# Fitting an antibody Fv to an Hpt domain

A binding site that mixes oily and charged groups poses a chemical problem: a partner must cover the nonpolar surface without stranding polar atoms away from water. This site, on an Hpt domain-containing protein from Andreprevotia, combined leucine-rich helices, a methionine-bearing loop and several charged side chains. The structures and binding changes described here all came from a computational model, not from measurement.

Target sequence: MFDPREELASIEATFVQLQQLLGMDMRGELLEAYFVTQDECLKRLAQALYAANSNEAVEAAHKLKGAAAQLGAAHMSVLCSQVEQHARAGRLDEVRRQWPPMSELAGQLGQALKR

Starting Fv: VH: QVQLVESGGGLIQPGGSLRLSCAVSGFTGRKLLITWVRQAPGKGLEWVSVIAFNDNSYYADSVVGRFTISRDNSKNTLYLQMNSLRAEDTAVYYCASIELGKVLSFKIGYWGQGTLVTVSS VL: DIQMTQSPSTLSASVGDRVTITCRASQSIFTFLAWYQQKPGKAPKLLIYDDTTLQSGVPSRFSGSGSGTEFTLTISSLQPDDFATYYCQQAYQFVGPTFGQGTKVDIK

Co-folded model of the target and the binder:
């Protein structure tokens, strides 16, 4: 049960912390890289589910998990971790069940953060 | 291309001081942090210090309180002031760039050739 | 601090061999790992960043894999130019990045 407002607040805290540590605003660079990665990984995951390729599902979920964690997208990172675990175990039915909430969160982040 | 050239290494006695310089040239507009990494003879790489864009400085535990990183933007030069030197500070000191960008990857893409600091009685 | 542990510390191999070097992190660094090659008397050279991405100009016989706490550098067919020392580096923290202890690849 993920609140998009909590996710956005966590992401904003990351930007504030980075500006304090580095002395520059990294928002544009980080968001651009994140959404390129999110879009790529979600396409790979969808293709992996269609082809029943559990190894590719693991790789796609793991890459998105890392990007989400670094951005401060904690809920996306949790969803990716669950998908990765199920894919490693070959439980692609569980991965398919996780797809709708993951896809919805990705869309909400895009609507809120993309320019 | 980005070039990093270290200087100021040499032989110094324990307790002495030495200042290293890192001349930076060939900027292409990329956002680069400049860091110092050292390598004791026959040993691995150890991060030493980095200076942020707002001139905040950060140090490894092994050198904090003894070393100071600074920048002179008018000369495109960074400095590492090393005080209270110890035998274990003996190393080749590299000036290097941390490239920031996509996914906050902190890769070290450009390295100087290094300058040797020997701390010996 | 995130500790990086490499294994083996040294290995001997022949030209044409497949070489595998392992790096372990003390906590998850996801995919934020870099690999460097260093030859005697030279500065390190970046090979791979973000776990699997080859730096421009690096031959395709080098590859990276792994995630979380366990990572592998693979040289699919060792060449004479590849006898060197290899370091992993956690690229997760921008303050206090840490390196593995190094793996020396010697000619057998």
């Amino acid at each position: 049960m993920f609140d998009p407002r909590e996710e956005l607040a966590s992401i904003e805290a990351t930007f504030v912390q980075l500006q304090q540590l580095l002395g520059m605003d990294m928002r544009g660079e980080l968001l651009e890289a994140y959404f390129v990665t999110q879009d790529e990984c979600l396409k790979r995951l969808a293709q992996a589910l269609y082809a029943a390729n559990s190894n590719e599902a693991v790789e796609a979920a793991h890459k998105l998990k890392g990007a989400a964690a670094q951005l401060g997208a904690a809920h996306m990172s949790v969803l990716c971790s669950q998908v990765e675990q199920h894919a490693r175990a070959g439980r692609l039915d569980e991965v398919r069940r996780q797809w709708p909430p993951m896809s919805e969160l990705a869309g909400q982040l895009g609507q809120a953060l993309k320019r | 291309q980005v070039q990093l050239v270290e200087s100021g290494g040499g032989l110094i006695q324990p307790g002495g001081s030495l200042r290293l310089s890192c001349a930076v040239s060939g900027f292409t507009g990329r956002k680069l942090l400049i860091t110092w990494v050292r390598q004791a003879p026959g040993k691995g790489l150890e991060w030493v210090s980095v200076i942020a864009f707002n001139d905040n400085s950060y140090y490894a535990d092994s050198v904090v309180g003894r070393f100071t990183i600074s920048r002179d933007n008018s000369k495109n030069t960074l400095y590492l002031q090393m005080n209270s030197l110890r035998a274990e500070d003996t190393a080749v000191y590299y000036c290097a760039s941390i490239e920031l960008g996509k996914v906050l990857s902190f890769k070290i893409g450009y390295w100087g050739q290094g300058t040797l600091v020997t701390v010996s009685s | 601090d995130i500790q990086m542990t490499q294994s083996p510390s040294t290995l001997s191999a022949s030209v044409g061999d497949r070489v595998t070097i392992t790096c372990r992190a003390s906590q998850s660094i996801f995919t934020f790992l870099a690999w460097y090659q260093q030859k005697p008397g030279k500065a390190p050279k970046l090979l791979i960043y973000d776990d699997t991405t080859l730096q421009s100009g690096v031959p395709s016989r080098f590859s990276g894999s792994g995630s979380g706490t366990e990572f592998t550098l693979t040289i699919s067919s060792l060449q004479p130019d590849d006898f060197a020392t290899y370091y992993c580096q956690q690229a997760y923290q921008f303050v206090g990045p840490t390196f593995g202890q190094g793996t020396k690849v010697d000619i057998k």

Binder residues are marked HC (heavy chain) or LC (light chain), numbered sequentially along each chain, and unmarked residues belong to the target. Each mutant was compared with the reference, the best design up to that point.

## CDR-H2 and its partners at the interface

The first change was HC F53V, in CDR-H2. The phenylalanine lay against M24 and made a backbone-to-backbone hydrogen bond with L22. Predicted affinity decreased relative to the reference. The mutant could not be placed reliably on the target. Valine keeps the backbone groups, so the missing ring may have mattered.

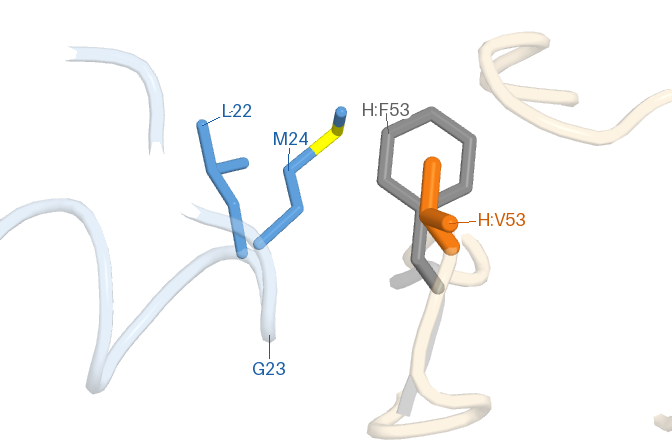
HC F53V overlaid on the earlier design's pose near L22, G23 and M24, with the old side chain gray, the new one orange and target residues blue. Only one of the repeated predictions is pictured each time, with dashes for its possible hydrogen bonds; some don't hold up in repeat predictions, and the text doesn't count them.

The next mutant paired HC N54K with LC F32L. The asparagine touched G23 in the target's loop, while the CDR-L1 phenylalanine covered G66 and Q70. With both in place, predicted binding fell sharply. No dependable pose emerged, and neither the added charge nor the lost ring could be singled out.

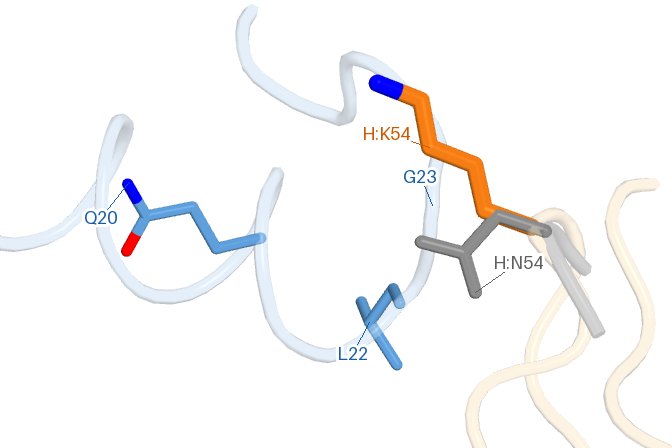
HC N54K with target residues Q20, L22 and G23.

HC Y58N was combined with LC F94L, in CDR-L3. The tyrosine rested on L21 and hydrogen-bonded to its backbone, and the phenylalanine touched L21 and L22. Bearing these changes, the binder was predicted to bind much less strongly. Its placement was uncertain, but shrinking two aromatic residues plausibly uncovered the leucine patch.

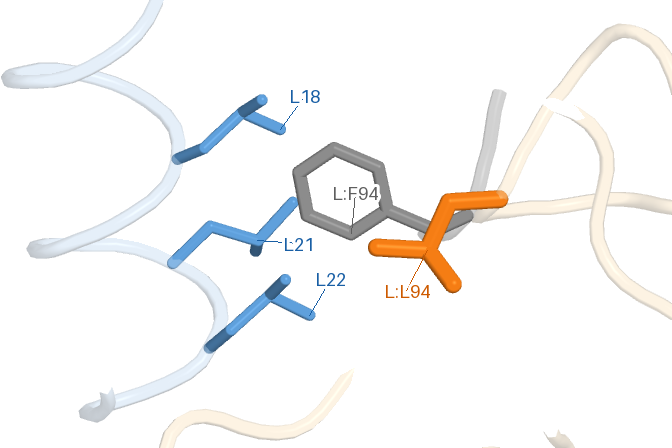
LC F94L with target residues L18, L21 and L22.

## CDR-H3 and the light-chain loops

HC L104H came with LC F32N. The CDR-H3 leucine touched L18, L30 and Q70, with a backbone hydrogen bond to Q70, and LC F32 lay over G66 and Q70. The short version for this pair: likely worse binding. The model settled on no clear arrangement. Both replacements were more polar, which may have suited these largely nonpolar contacts poorly.

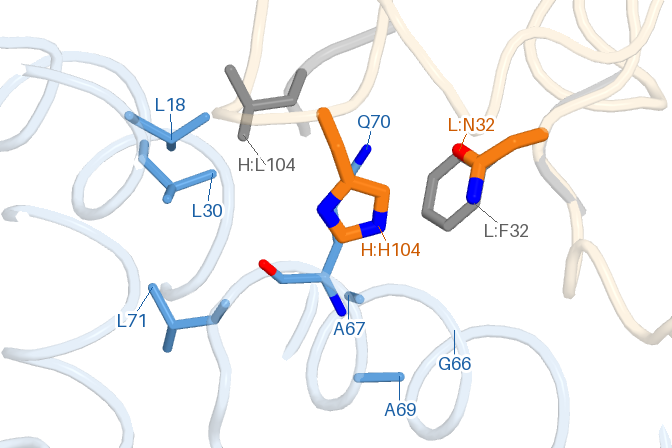
HC L104H and LC F32N overlaid on the earlier design's pose, among L18, L30, G66, A67, A69, Q70 and L71.

LC F30Y and LC F94W were evaluated together. LC F30, in CDR-L1, covered K65, G66 and A69, and LC F94 met L21 and L22. The result was a tighter predicted binder, which became the reference. The tyrosine retained K65 and G66, and the tryptophan touched L18 and L21. HC L104 exchanged L18 for Y34, and LC V95 reached L21. The larger indole may have filled the leucine patch better, although either change could have supplied the gain.

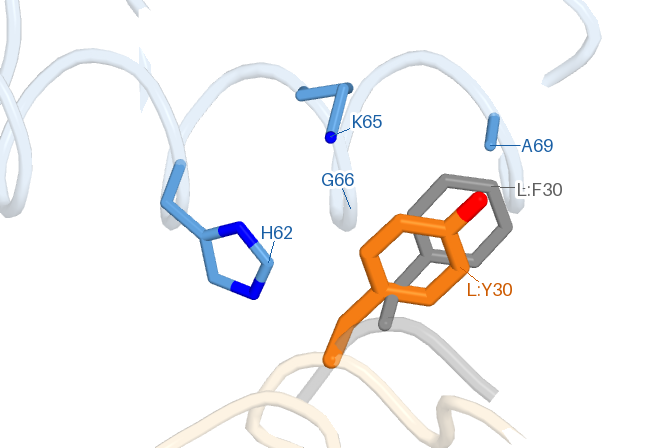
LC F30Y with target residues H62, K65, G66 and A69.

## The heavy-chain loops around L22

HC A52V altered a CDR-H2 alanine that touched L22. When this change was made, predicted binding went up, and it was carried forward. Valine met the same leucine, and its two extra carbons probably made that hydrophobic contact snugger.

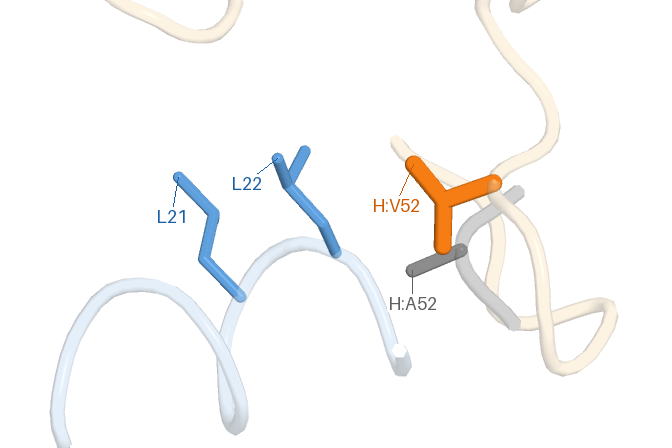
HC A52V with target residues L21 and L22.

HC F106Y added a hydroxyl to a CDR-H3 ring that had no consistent contact with the target. Computed affinity increased, and this mutant became the reference. The tyrosine made no lasting contact either, so the contacts did not explain the gain.

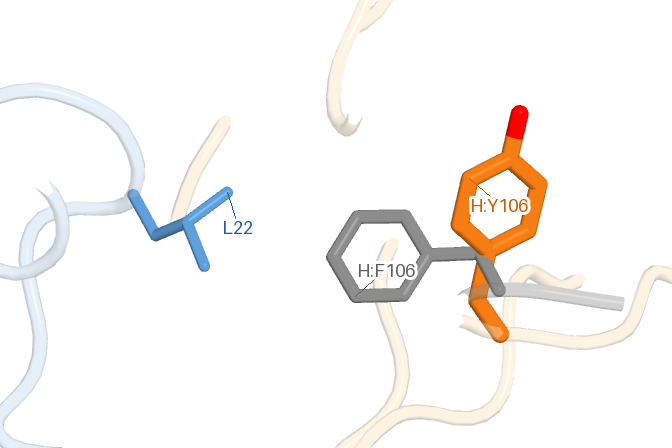
HC F106Y with target residue L22.

HC F53V was then tried in this newer background, where the phenylalanine touched L22, G23 and M24 and kept its backbone bond to L22. With valine in place, predicted binding fell steeply. Again the pose was unresolved. Two losses from the same isolated change suggested that a short, branched side chain could not replace the ring against this loop.

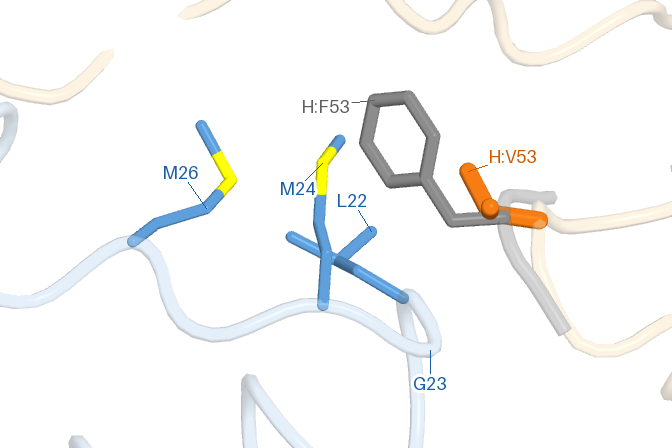
HC F53V with target residues L22, G23, M24 and M26.

## CDR-L1 and the helix around G66

The next mutant carried LC T31S and LC F32L. The threonine touched K63, and the phenylalanine spanned G66 and Q70. Bearing both, the binder was expected to bind far less strongly. Serine only grazed H62 and G66, while leucine kept Q70 but lost G66. HC V103 gained A67, but HC L104 lost it, HC F53 left G23, and the backbone bond from LC Y92 to Q70 disappeared. Glycine leaves a flat patch on a helix that a ring may cover better than leucine, though the serine could also have contributed.

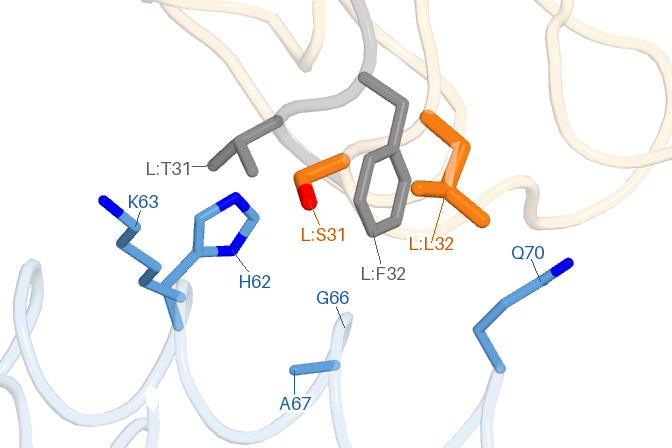
LC F32L and LC T31S with target residues H62, K63, G66, A67 and Q70.

## The target loop and E29

HC N54Y replaced the asparagine beside G23. The short version: likely much worse binding. Tyrosine still touched G23 and gained no new partner, so the contacts offered little explanation. Together with the earlier lysine mutant, it hinted that large side chains fitted poorly here.

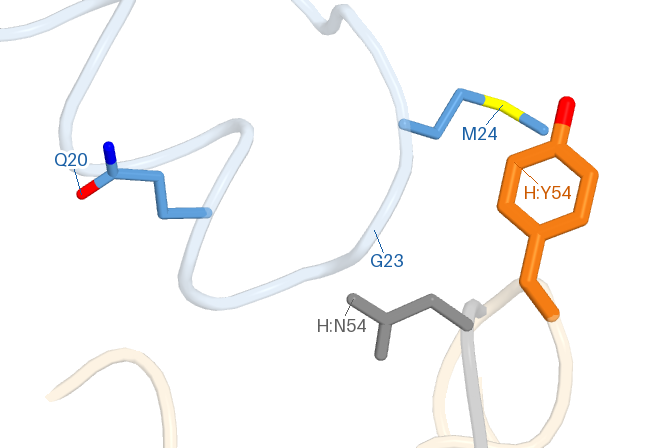
HC N54Y with target residues Q20, G23 and M24.

HC K31I was evaluated next. This CDR-H1 lysine lay along M24, M26 and E29 and formed a salt bridge with E29. The mutant was a far looser predicted binder than the reference. Isoleucine held no stable contact, and LC W94 shifted from L21 to L22. Lysine offers both a hydrocarbon stem for methionines and a charge for glutamate, and isoleucine apparently lacked the reach as well as the charge.

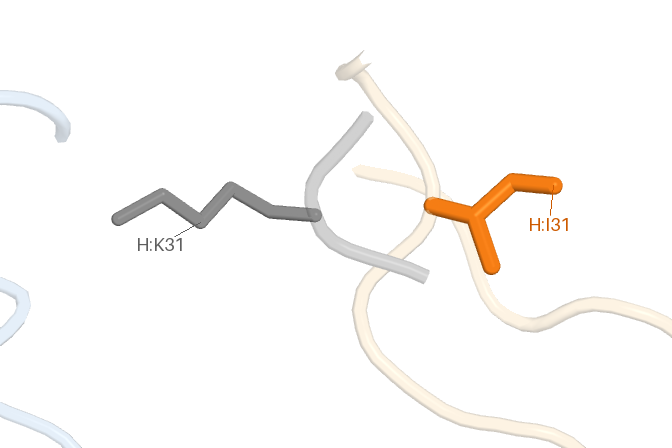
HC K31I, with the old binder overlaid on the new pose and no target residue close enough to be drawn.

## The rim near Q70 and G66

HC V103A was paired with LC Y92K. The CDR-H3 valine only brushed L30 and A33, while the CDR-L3 tyrosine leaned on Q70 and bonded to it through its backbone. When both changes were made, predicted binding went up, giving a new reference. Alanine still brushed A33, and lysine kept the backbone bond without the ring's packing. HC K31 lost M26, and LC W94 lost L21. Both old side chains seemed dispensable, but the contacts did not account for the improvement.

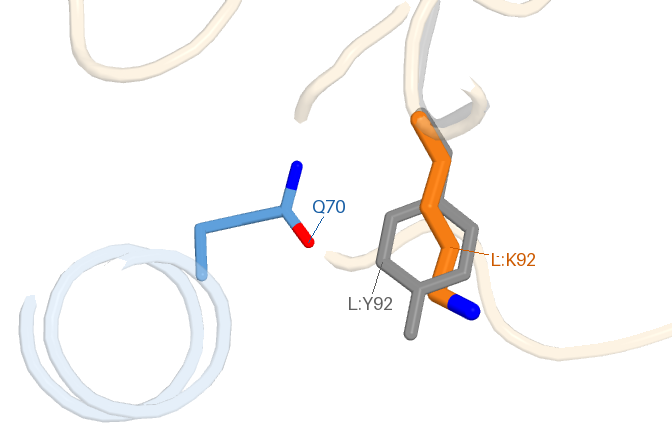
LC Y92K with target residue Q70.

LC Y30N replaced the tyrosine that by then covered K65, G66 and A69. Predicted affinity decreased greatly. Asparagine touched only G66, and the backbone bond from LC K92 to Q70 was lost. Since phenylalanine and tyrosine had both covered this stretch, the broad aromatic face was probably what counted.

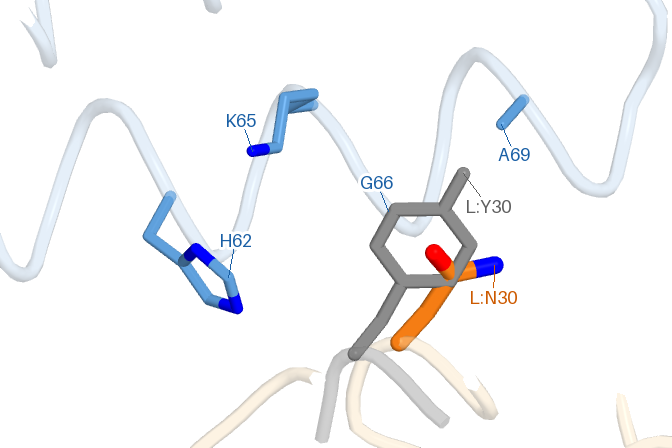
LC Y30N with target residues H62, K65, G66 and A69.

## The leucine patch and its borders

LC T31V came with LC W94F. The threonine touched K63, and the tryptophan now lay against L18 and L30. With these changes in place, predicted binding fell markedly, and no trustworthy pose was found. Losing the indole or the threonine hydroxyl could each have been responsible.

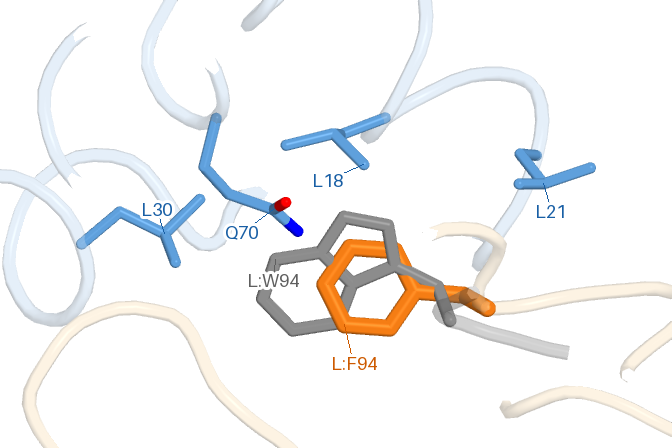
LC W94F with target residues L18, L21, L30 and Q70.

HC F53D was combined with HC Y58S. The phenylalanine covered G23 and M24 and bonded to the L22 backbone, while the tyrosine met L21 through packing and a hydrogen bond. Bearing both changes, the binder was predicted to bind much less strongly. Its position was undetermined, but small polar residues presumably could not replace two rings on this nonpolar surface.

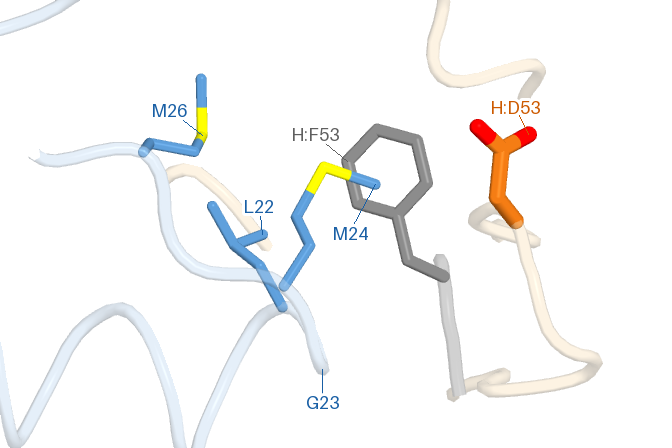
HC F53D with target residues L22, G23, M24 and M26.

## What the target wanted

The best design carried HC A52V, V103A and F106Y with LC F30Y, Y92K and F94W. Its interface was modelled with confidence, and its predicted binding far exceeded that of the starting Fv.

Final Fv: VH: QVQLVESGGGLIQPGGSLRLSCAVSGFTGRKLLITWVRQAPGKGLEWVSVIVFNDNSYYADSVVGRFTISRDNSKNTLYLQMNSLRAEDTAVYYCASIELGKALSYKIGYWGQGTLVTVSS VL: DIQMTQSPSTLSASVGDRVTITCRASQSIYTFLAWYQQKPGKAPKLLIYDDTTLQSGVPSRFSGSGSGTEFTLTISSLQPDDFATYYCQQAKQWVGPTFGQGTKVDIK

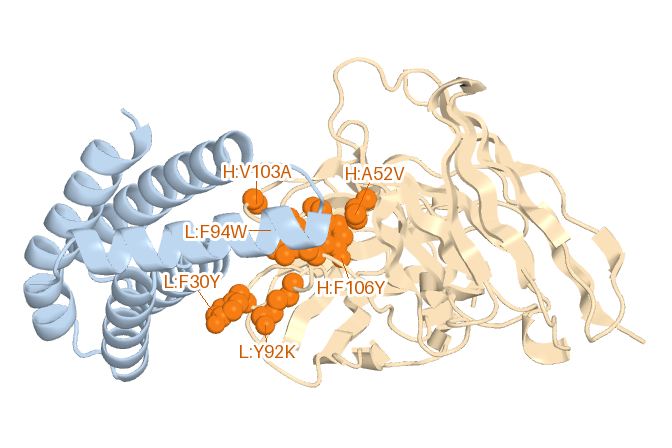
The whole final complex, with the target pale blue, the binder pale orange and side chains that differ from the start as orange spheres.

Around the target's loop, the predictions favored valine at HC 52 against L22, phenylalanine at HC 53, a compact asparagine at HC 54, and lysine at HC 31 to pair with E29. Over the helix around G66, they favored an aromatic ring at LC 30. They also preferred tyrosine at HC 106, for no evident reason.

Evidence from paired changes was less specific. It supported HC Y58 on L21, LC W94 on L18 and L30, LC T31 beside K63, LC F32 over G66 and Q70, and a nonpolar HC L104, which ended among A33, Y34, A67, Q70 and L71. Backbone hydrogen bonds to L21, L22 and Q70 persisted in the best design, and HC 103 and LC 92 accepted quite different side chains.

The changes to avoid, according to the predictions, were trading the rings at HC 53, HC 58, LC 30, LC 32 or LC 94 for smaller side chains, enlarging HC 54, and removing the lysine opposite E29.